# Tuning a nanobody against a YchJ-like domain

A tryptophan set in a loop is the most distinctive residue of this binding site, which also takes in several strands. The target is a bacterial YchJ-like middle NTF2-like domain-containing protein, and the binder is a nanobody.

Target sequence: MSGQRRAGTAEALMRSRFTAFALGDRDHLLASWHPRTRPESLDLDDGLQWYRLDVEEISGGSPFDTTGEVTFTAYYRTGAARGTLHECSRFERYDGRWVYVDGVVS

Starting nanobody: EVQLLESGGGLVQPGGSLRLSCAASGFFILLYYMSWVRQAPGKGPEWVSGIIVIYGVIYYADSVKGRFTISRDNSKNTLYLQMNSLRAEDTAVYYCAKNSSYTSREGDFDYRGQGTLVTVSS

In silico complex, binder last:
Amino acid sequence: MSGQRRAGTAEALMRSRFTAFALGDRDHLLASWHPRTRPESLDLDDGLQWYRLDVEEISGGSPFDTTGEVTFTAYYRTGAARGTLHECSRFERYDGRWVYVDGVVS
Amino acid sequence: EVQLLESGGGLVQPGGSLRLSCAASGFFILLYYMSWVRQAPGKGPEWVSGIIVIYGVIYYADSVKGRFTISRDNSKNTLYLQMNSLRAEDTAVYYCAKNSSYTSREGDFDYRGQGTLVTVSS
């Protein structure tokens, strides 16, 4: 946790958050959330196992941008069943670092 | 077709508790932002609580923090609202709502159910 580098792009942040969901790293998830949209509580589902992330589209989110969007498909298991989440996630610069704002599922 | 069926409403005294349920069909709640919205007589809709189900991300309106708890059972495709320390001001029809957008905190929804009436009265 301490000593981890800040993400230089929205995509890098998104990939780090996917790993955090997969590992149940609540501290990283909350620290990388925009304060305006940060949840009241985070009730991670122990029954979901995230195992693959395909980044499909990126808009903005470069080291020189202040906003960005990343569209991805994330793959999960729940018991013997498999599923996907397709989301366009929004990111912003906040206090010099990239943070997650919100998303739309499709 | 999408259906949301709320239940568990009723008459309860101030300080009492109720548990609302919302049985969903036609879609998996797992993939959506699910919420409870209430509408008191003569008032506009008021967002109460929401959950981005797949992430376990939970929000509450200030008026219900510490008294209400949103939860779900994904295997039953069902959303819940546990309401404790009920007050007269909580009297309303409570609706379960489905949204694709995670930012819907103002009574917006893709779909909502028919509602279940909660009356808090002596």
């Amino acid at each position: 946790m301490s000593g981890q580098r800040r993400a230089g792009t929205a995509e890098a942040l998104m990939r780090s958050r996917f790993t955090a969901f997969a590992l149940g790293d609540r501290d990283h998830l909350l620290a990388s959330w925009h304060p305006r949209t940060r949840p009241e509580s985070l009730d991670l589902d122990d029954g979901l196992q995230w195992y693959r992330l395909d980044v499909e589209e990126i808009s903005g989110g470069s080291p020189f941008d202040t906003t960005g969007e990343v569209t991805f498909t994330a793959y999960y298991r729940t018991g013997a069943a498999r599923g996907t989440l397709h989301e366009c996630s929004r990111f912003e610069r906040y206090d010099g670092r990239w943070v997650y704002v919100d998303g739309v599922v499709s | 077709e999408v259906q949301l069926l709320e239940s568990g409403g009723g008459l309860v005294q101030p300080g009492g508790s109720l548990r609302l349920s919302c049985a969903a069909s036609g879609f998996f709640i797992l993939l959506y932002y699910m919420s409870w919205v209430r509408q008191a007589p003569g008032k506009g809709p008021e967002w109460v609580s929401g959950i981005i189900v797949i992430y376990g991300v939970i929000y509450y309106a200030d008026s219900v923090k510490g008294r209400f708890t949103i939860s779900r059972d994904n295997s039953k495709n069902t959303l819940y609202l546990q309401m404790n320390s009920l007050r007269a001001e909580d009297t309303a029809v409570y609706y379960c709502a489905k949204n694709s957008s995670y930012t819907s905190r103002e009574g917006d929804f893709d779909y909502r159910g028919q509602g279940t009436l909660v009356t808090v009265s002596s």

Every structure and binding verdict here is computed, not measured. Residues are numbered sequentially along each chain, without an antibody numbering scheme. Each design is made from, and compared with, the best so far, called the parent sequence. All swaps are in the binder.

## Design 1: Phe28Thr

For binding to the target, Phe28Thr is predicted to be beneficial. Neither residue at this CDR1 position keeps a contact with the target, so the contacts do not explain the gain. Thr28 joins the parent sequence.

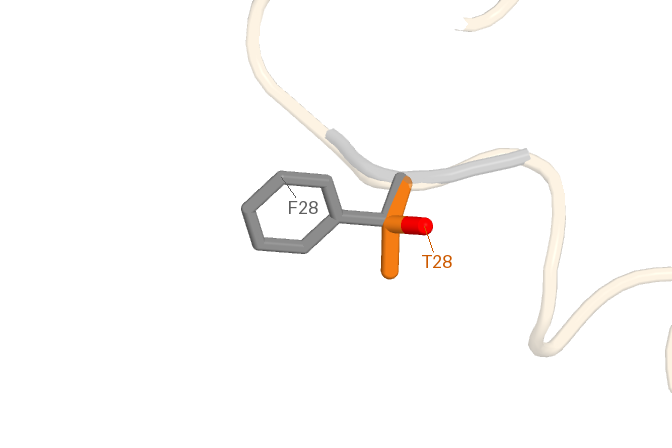
Phe28Thr is shown with the old side chain gray and the new one orange; target residues, blue in close-ups, are too distant to appear here. In every panel, a dashed line is a polar contact in that particular model; the description keeps to bonds found in a majority of the models.

## Design 2: Leu31Ile and Ile54Asn

Due to Leu31Ile and Ile54Asn, the modelled interaction is severely undermined. Binder residue 31 still rests against the target's Tyr76 and Leu85, but residue 54 in CDR2 loses them and keeps only Trp50. A polar amide probably suits this hydrophobic patch poorly, though neither swap is tested alone.

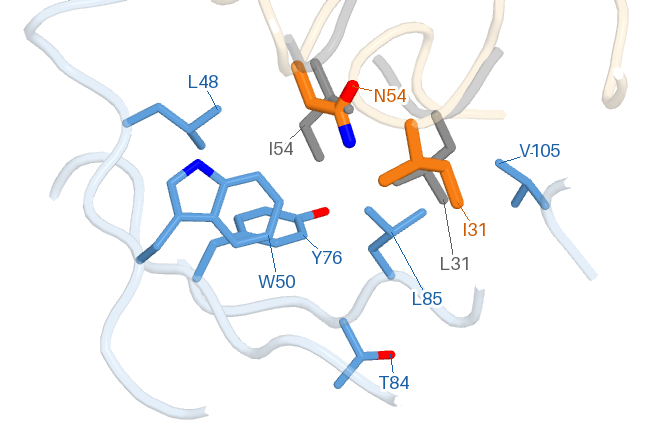
Leu31Ile and Ile54Asn appear with target Trp50, Tyr76 and Leu85.

## Design 3: Tyr32Ser

In the prediction, the Tyr32Ser mutant looks like a step backward. The tyrosine lies against the target's Val105, which serine seems too short to reach. The backbone hydrogen bond from binder Ser100 to that valine also disappears.

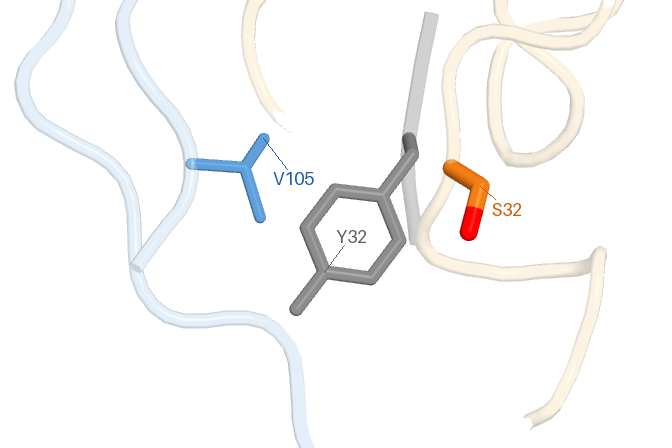
Tyr32Ser appears beside target Val105.

## Design 4: Tyr59Thr

Under Tyr59Thr, the interface is expected to become weaker. This CDR2 tyrosine hydrogen-bonds to the backbone of target Thr37 and covers Thr37, Pro39 and Glu40. Threonine only grazes Glu40, suggesting that a hydroxyl is little use without the ring's reach.

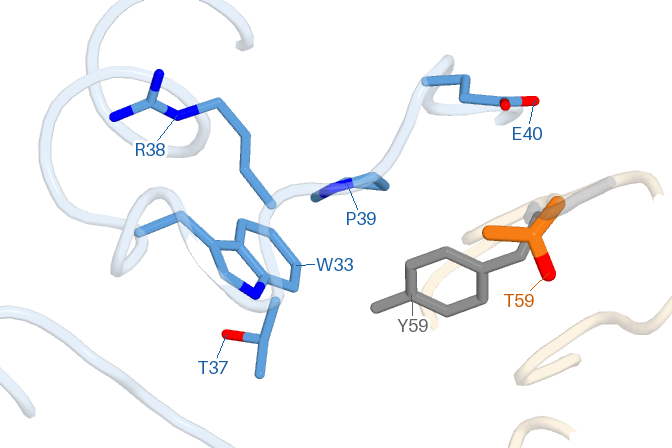
Tyr59Thr is drawn with target Thr37, Pro39 and Glu40.

## Design 5: Ser101Glu

Ser101Glu probably makes no real difference to predicted affinity. Either residue at this CDR3 position merely brushes the target's Gly103 and Val104, and the added charge finds no partner. The parent sequence keeps serine.

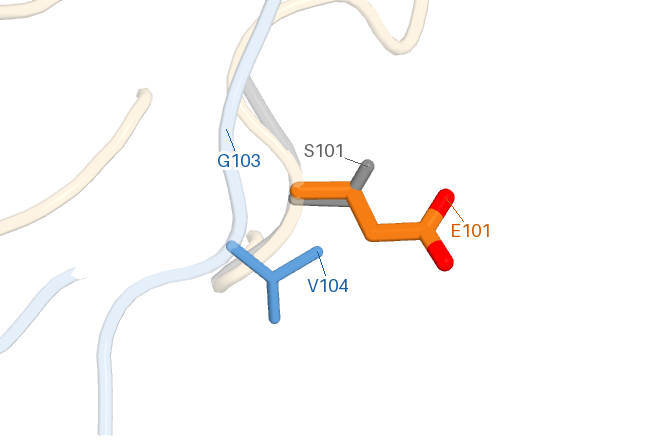
Ser101Glu appears near target Gly103 and Val104.

## Design 6: Tyr59Lys

For computed binding, Tyr59Lys is harmful. Lysine, like threonine, loses the target's Thr37 and Pro39 and scarcely meets Glu40. Binder Tyr32 and Ser100 also let go of target Val105. A long, flexible chain apparently cannot replace the flat ring.

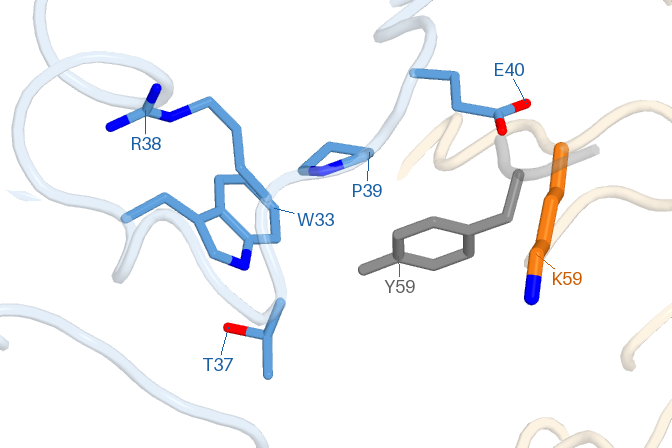
Tyr59Lys is shown with target Thr37, Pro39 and Glu40.

## Design 7: Ser100Ile

Due to Ser100Ile, the predicted interaction is undermined. Serine makes a backbone hydrogen bond with target Val105, whereas isoleucine holds no lasting contact. The backbone pairing of binder Tyr102 with target Gly103 also gives way to a different hydrogen bond. Added bulk may push CDR3 out of alignment with the target strand.

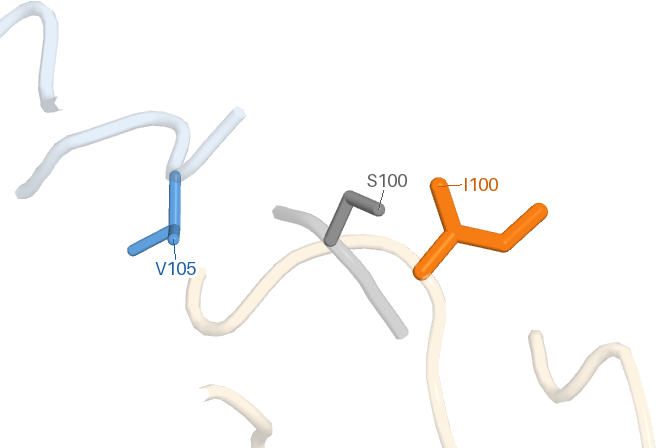
Ser100Ile is drawn beside target Val105.

## Design 8: Ile58Met and Ser101Asp

The mutant carrying Ile58Met and Ser101Asp looks like a setback in the model. Binder Ile58 pairs its backbone with target Glu40 and Ser41; methionine keeps only the Ser41 bond and shifts its packing from Ser41 to Asp43. Binder Asp101 settles against target Val104. The lost pairing is a plausible cause, but the swaps cannot be separated.

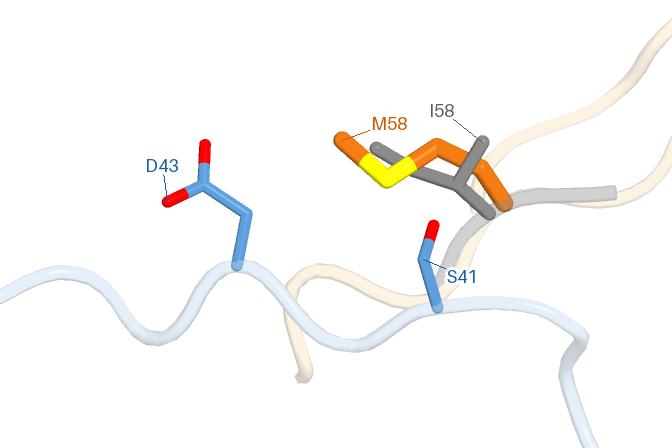
Ile58Met appears with target Ser41 and Asp43.

## Design 9: Tyr102Leu

Under Tyr102Leu, the modelled interface becomes weaker. The tyrosine lies across the target's Glu87, Gly103 and Val105. Leucine still meets Gly103 and Val105 but loses Glu87 and the backbone hydrogen bond to Gly103. Hydrophobicity alone seems insufficient here.

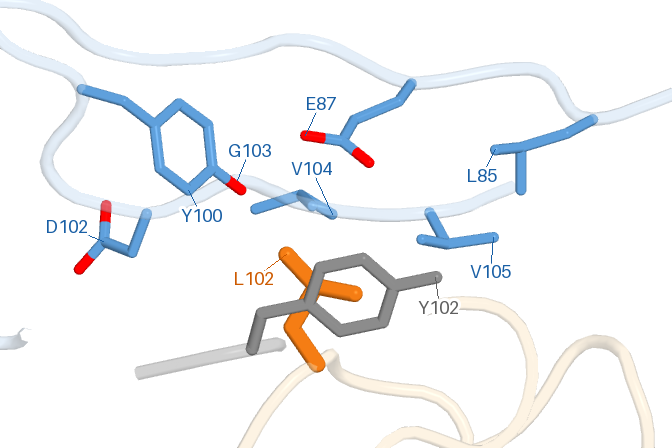
Tyr102Leu is shown with target Glu87, Gly103 and Val105.

## Design 10: Arg105Asn

The likely reading of Arg105Asn is no real change in predicted affinity. The arginine only skims the target's Arg36, Thr37 and Arg38, so little seems lost when asparagine leaves them. Arginine stays in the parent sequence.

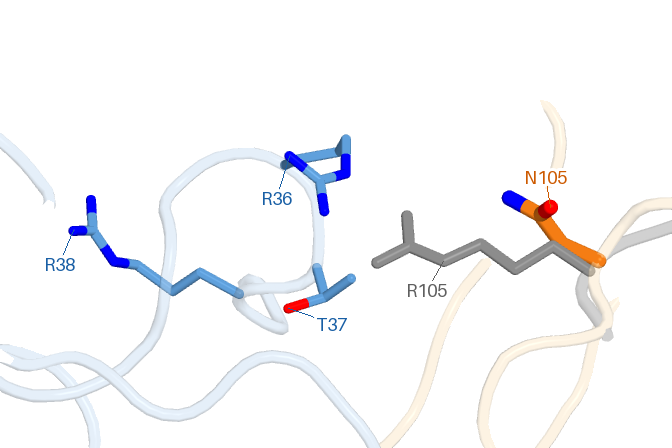
Arg105Asn appears near target Arg36, Thr37 and Arg38.

## Design 11: Ser104Pro

For binding, Ser104Pro is computed to be beneficial. Serine has no stable partner, while proline sits against target Thr37. Binder Thr103 also gains a hydrogen bond to target Asp102, and binder Ile54 reaches target Leu48. Proline restricts the backbone and may hold CDR3 in a suitable shape. The swap is carried forward.

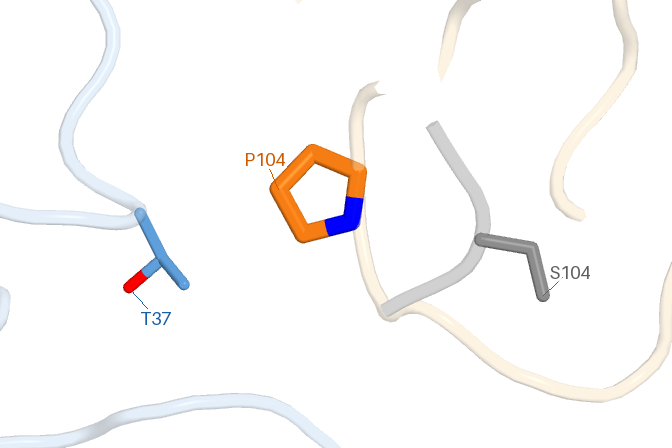
Ser104Pro is drawn beside target Thr37, with the old binder laid onto the new pose.

## Design 12: Pro104Gln

Due to Pro104Gln, the computed interaction is undermined. Glutamine, like the earlier serine, fails to hold target Thr37. This supports the inference that proline's ring helps through packing, stiffness or both.

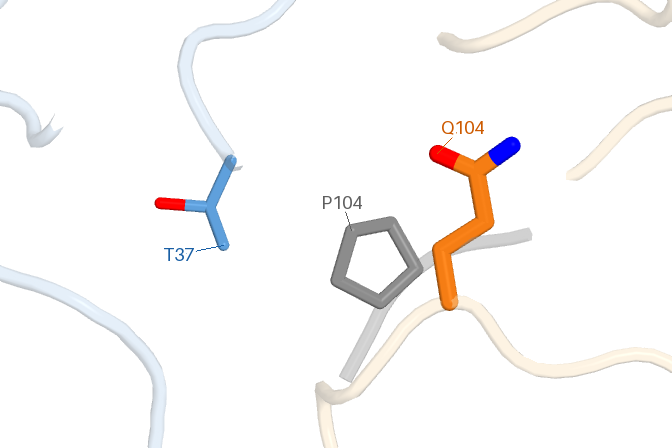
Pro104Gln appears beside target Thr37.

## Design 13: Ser100Tyr and Tyr102Leu

With Ser100Tyr and Tyr102Leu, the prediction looks like a long step backward. Binder residue 100 loses its backbone hydrogen bond to target Val105. Binder Leu102 again misses target Glu87, although this time the backbone bond to Gly103 survives. The drop exceeds that of Tyr102Leu in an earlier parent sequence, consistent with a further cost for bulk at position 100.

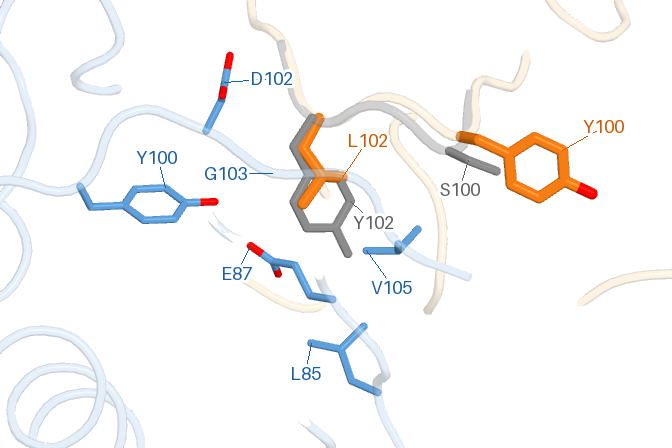
Ser100Tyr and Tyr102Leu are shown with target Glu87, Gly103 and Val105.

## Design 14: Tyr102Arg and Arg105Tyr

Under Tyr102Arg and Arg105Tyr, the interface is predicted to become much weaker. Binder Arg102 forms no salt bridge with target Glu87, and trades the ring's packing and the backbone bond for a glancing contact with Gly103. Binder Leu31 and Tyr32 lose their packing too. Binder residue 105 is unengaged before and after, making Tyr102Arg the likelier, though unproven, cause.

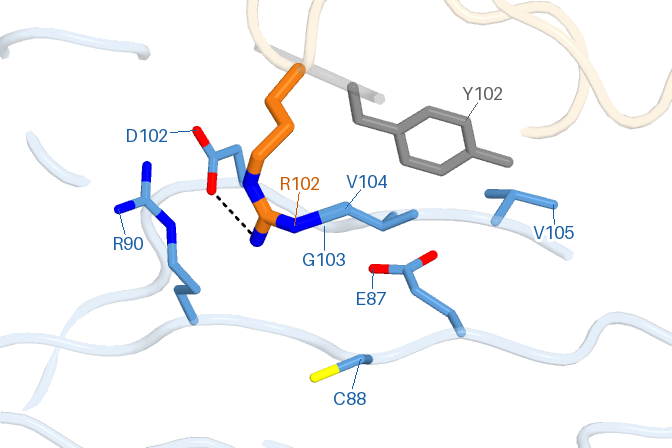
Tyr102Arg is drawn with target Glu87, Arg90, Gly103 and Val105.

## Design 15: Val57Ala and Glu106Thr

Val57Ala with Glu106Thr probably brings a gain in predicted affinity. Alanine keeps valine's contacts with the target's Trp33 and Pro39, while binder residue 106 has no steady partner in either form. Binder Tyr55 now meets target Trp33 and binder Tyr59 meets target Arg38, although binder Leu30 leaves target Leu48. A smaller residue 57 may let CDR2 settle closer, but its share of the gain is not isolated. Both swaps enter the parent sequence.

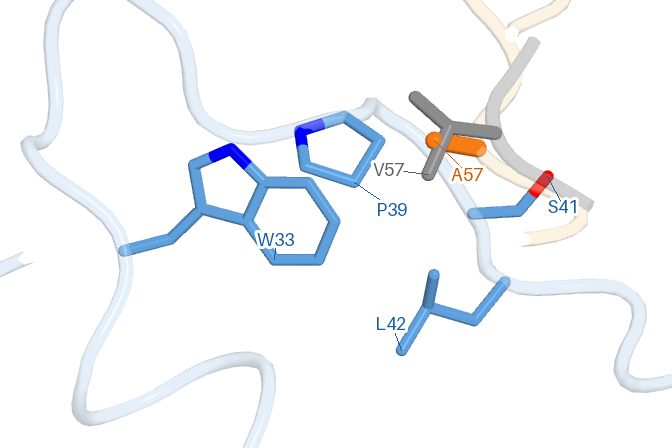
Val57Ala appears with target Trp33, Pro39, Ser41 and Leu42.

## Design 16: Ala57Leu

For modelled binding, Ala57Leu is very harmful. Leucine touches the target's Leu42 as well as Trp33 and Pro39, yet binder Tyr55 loses its contact with that tryptophan. The larger side chain probably crowds a tight space, so an added contact need not mean a better fit.

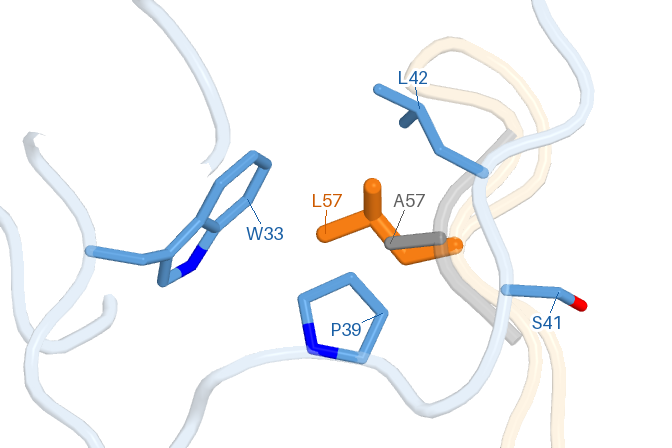
Ala57Leu is shown with target Trp33, Pro39, Ser41 and Leu42.

## Design 17: Ser101Ile and Tyr102Gly

Due to Ser101Ile and Tyr102Gly, the interaction is expected to suffer. Isoleucine picks up target Val105, but glycine gives up the tyrosine's packing and backbone bond, barely reaching target Gly103. Binder Leu31 and Tyr32 also disengage. The missing ring is the likely reason, in line with the other swaps at position 102.

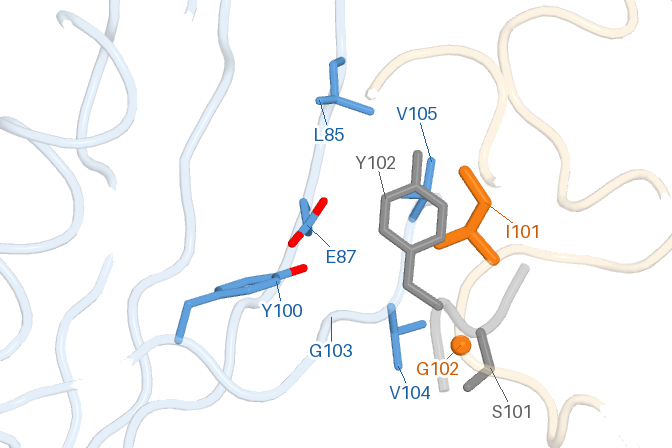
Ser101Ile and Tyr102Gly appear with target Glu87, Gly103 and Val105.

## Design 18: Leu31Val

Leu31Val probably leaves computed affinity about where it is. The shorter side chain loses target Tyr76 but keeps Leu85, which seems to suffice. The parent sequence retains leucine.

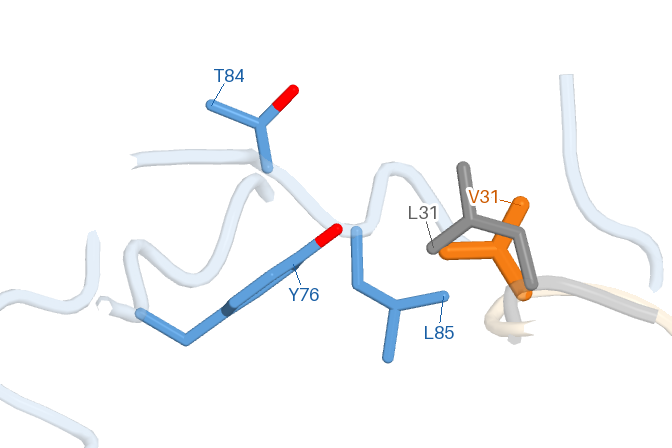
Leu31Val is drawn with target Tyr76, Thr84 and Leu85.

## What the target wants from a binder

The best overall is design 15, which carries Phe28Thr, Val57Ala, Ser104Pro and Glu106Thr. Its interface is modelled with confidence, and it is predicted to bind far better than the starting nanobody.

Final sequence: EVQLLESGGGLVQPGGSLRLSCAASGFTILLYYMSWVRQAPGKGPEWVSGIIVIYGAIYYADSVKGRFTISRDNSKNTLYLQMNSLRAEDTAVYYCAKNSSYTPRTGDFDYRGQGTLVTVSS

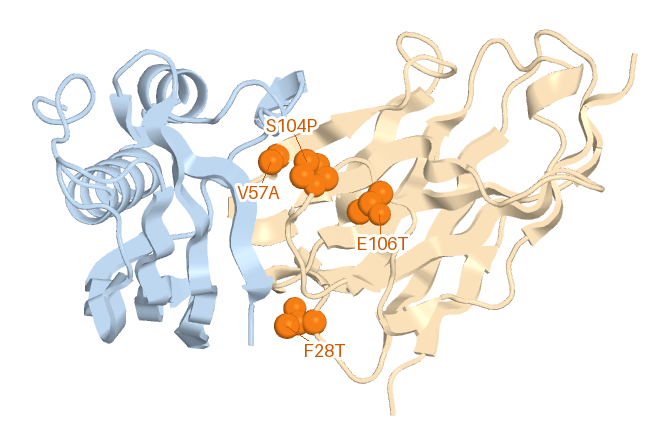
The final complex shows the target in pale blue, the binder in pale orange and the side chains that differ from the start as orange spheres.

The predictions favor a binder that pairs its backbone with the target in both CDR2 and CDR3. Binder Gly56 and Ile58 bond to target Glu40, Ser41 and Asp43, while binder Ser100 and Tyr102 bond to target Val105 and Gly103. Binder Lys65, Arg72 and Arg105 add salt bridges to target Glu40 or Asp43, and binder Tyr55 hydrogen-bonds to target Glu87, though no swap directly tests these side-chain bonds.

Among binder side chains, the models favor tyrosines at 32, 59 and 102, small residues at 57 and 100, and proline at 104. Position 54 probably needs a hydrophobic residue to face the target's Trp50, Tyr76 and Leu85. Threonine is preferred to phenylalanine at binder position 28 for no visible reason, while 31, 101 and 105 tolerate the single swaps tried. The predictions argue against replacing those tyrosine rings, adding bulk at 57 or 100 and, less certainly, making 54 polar.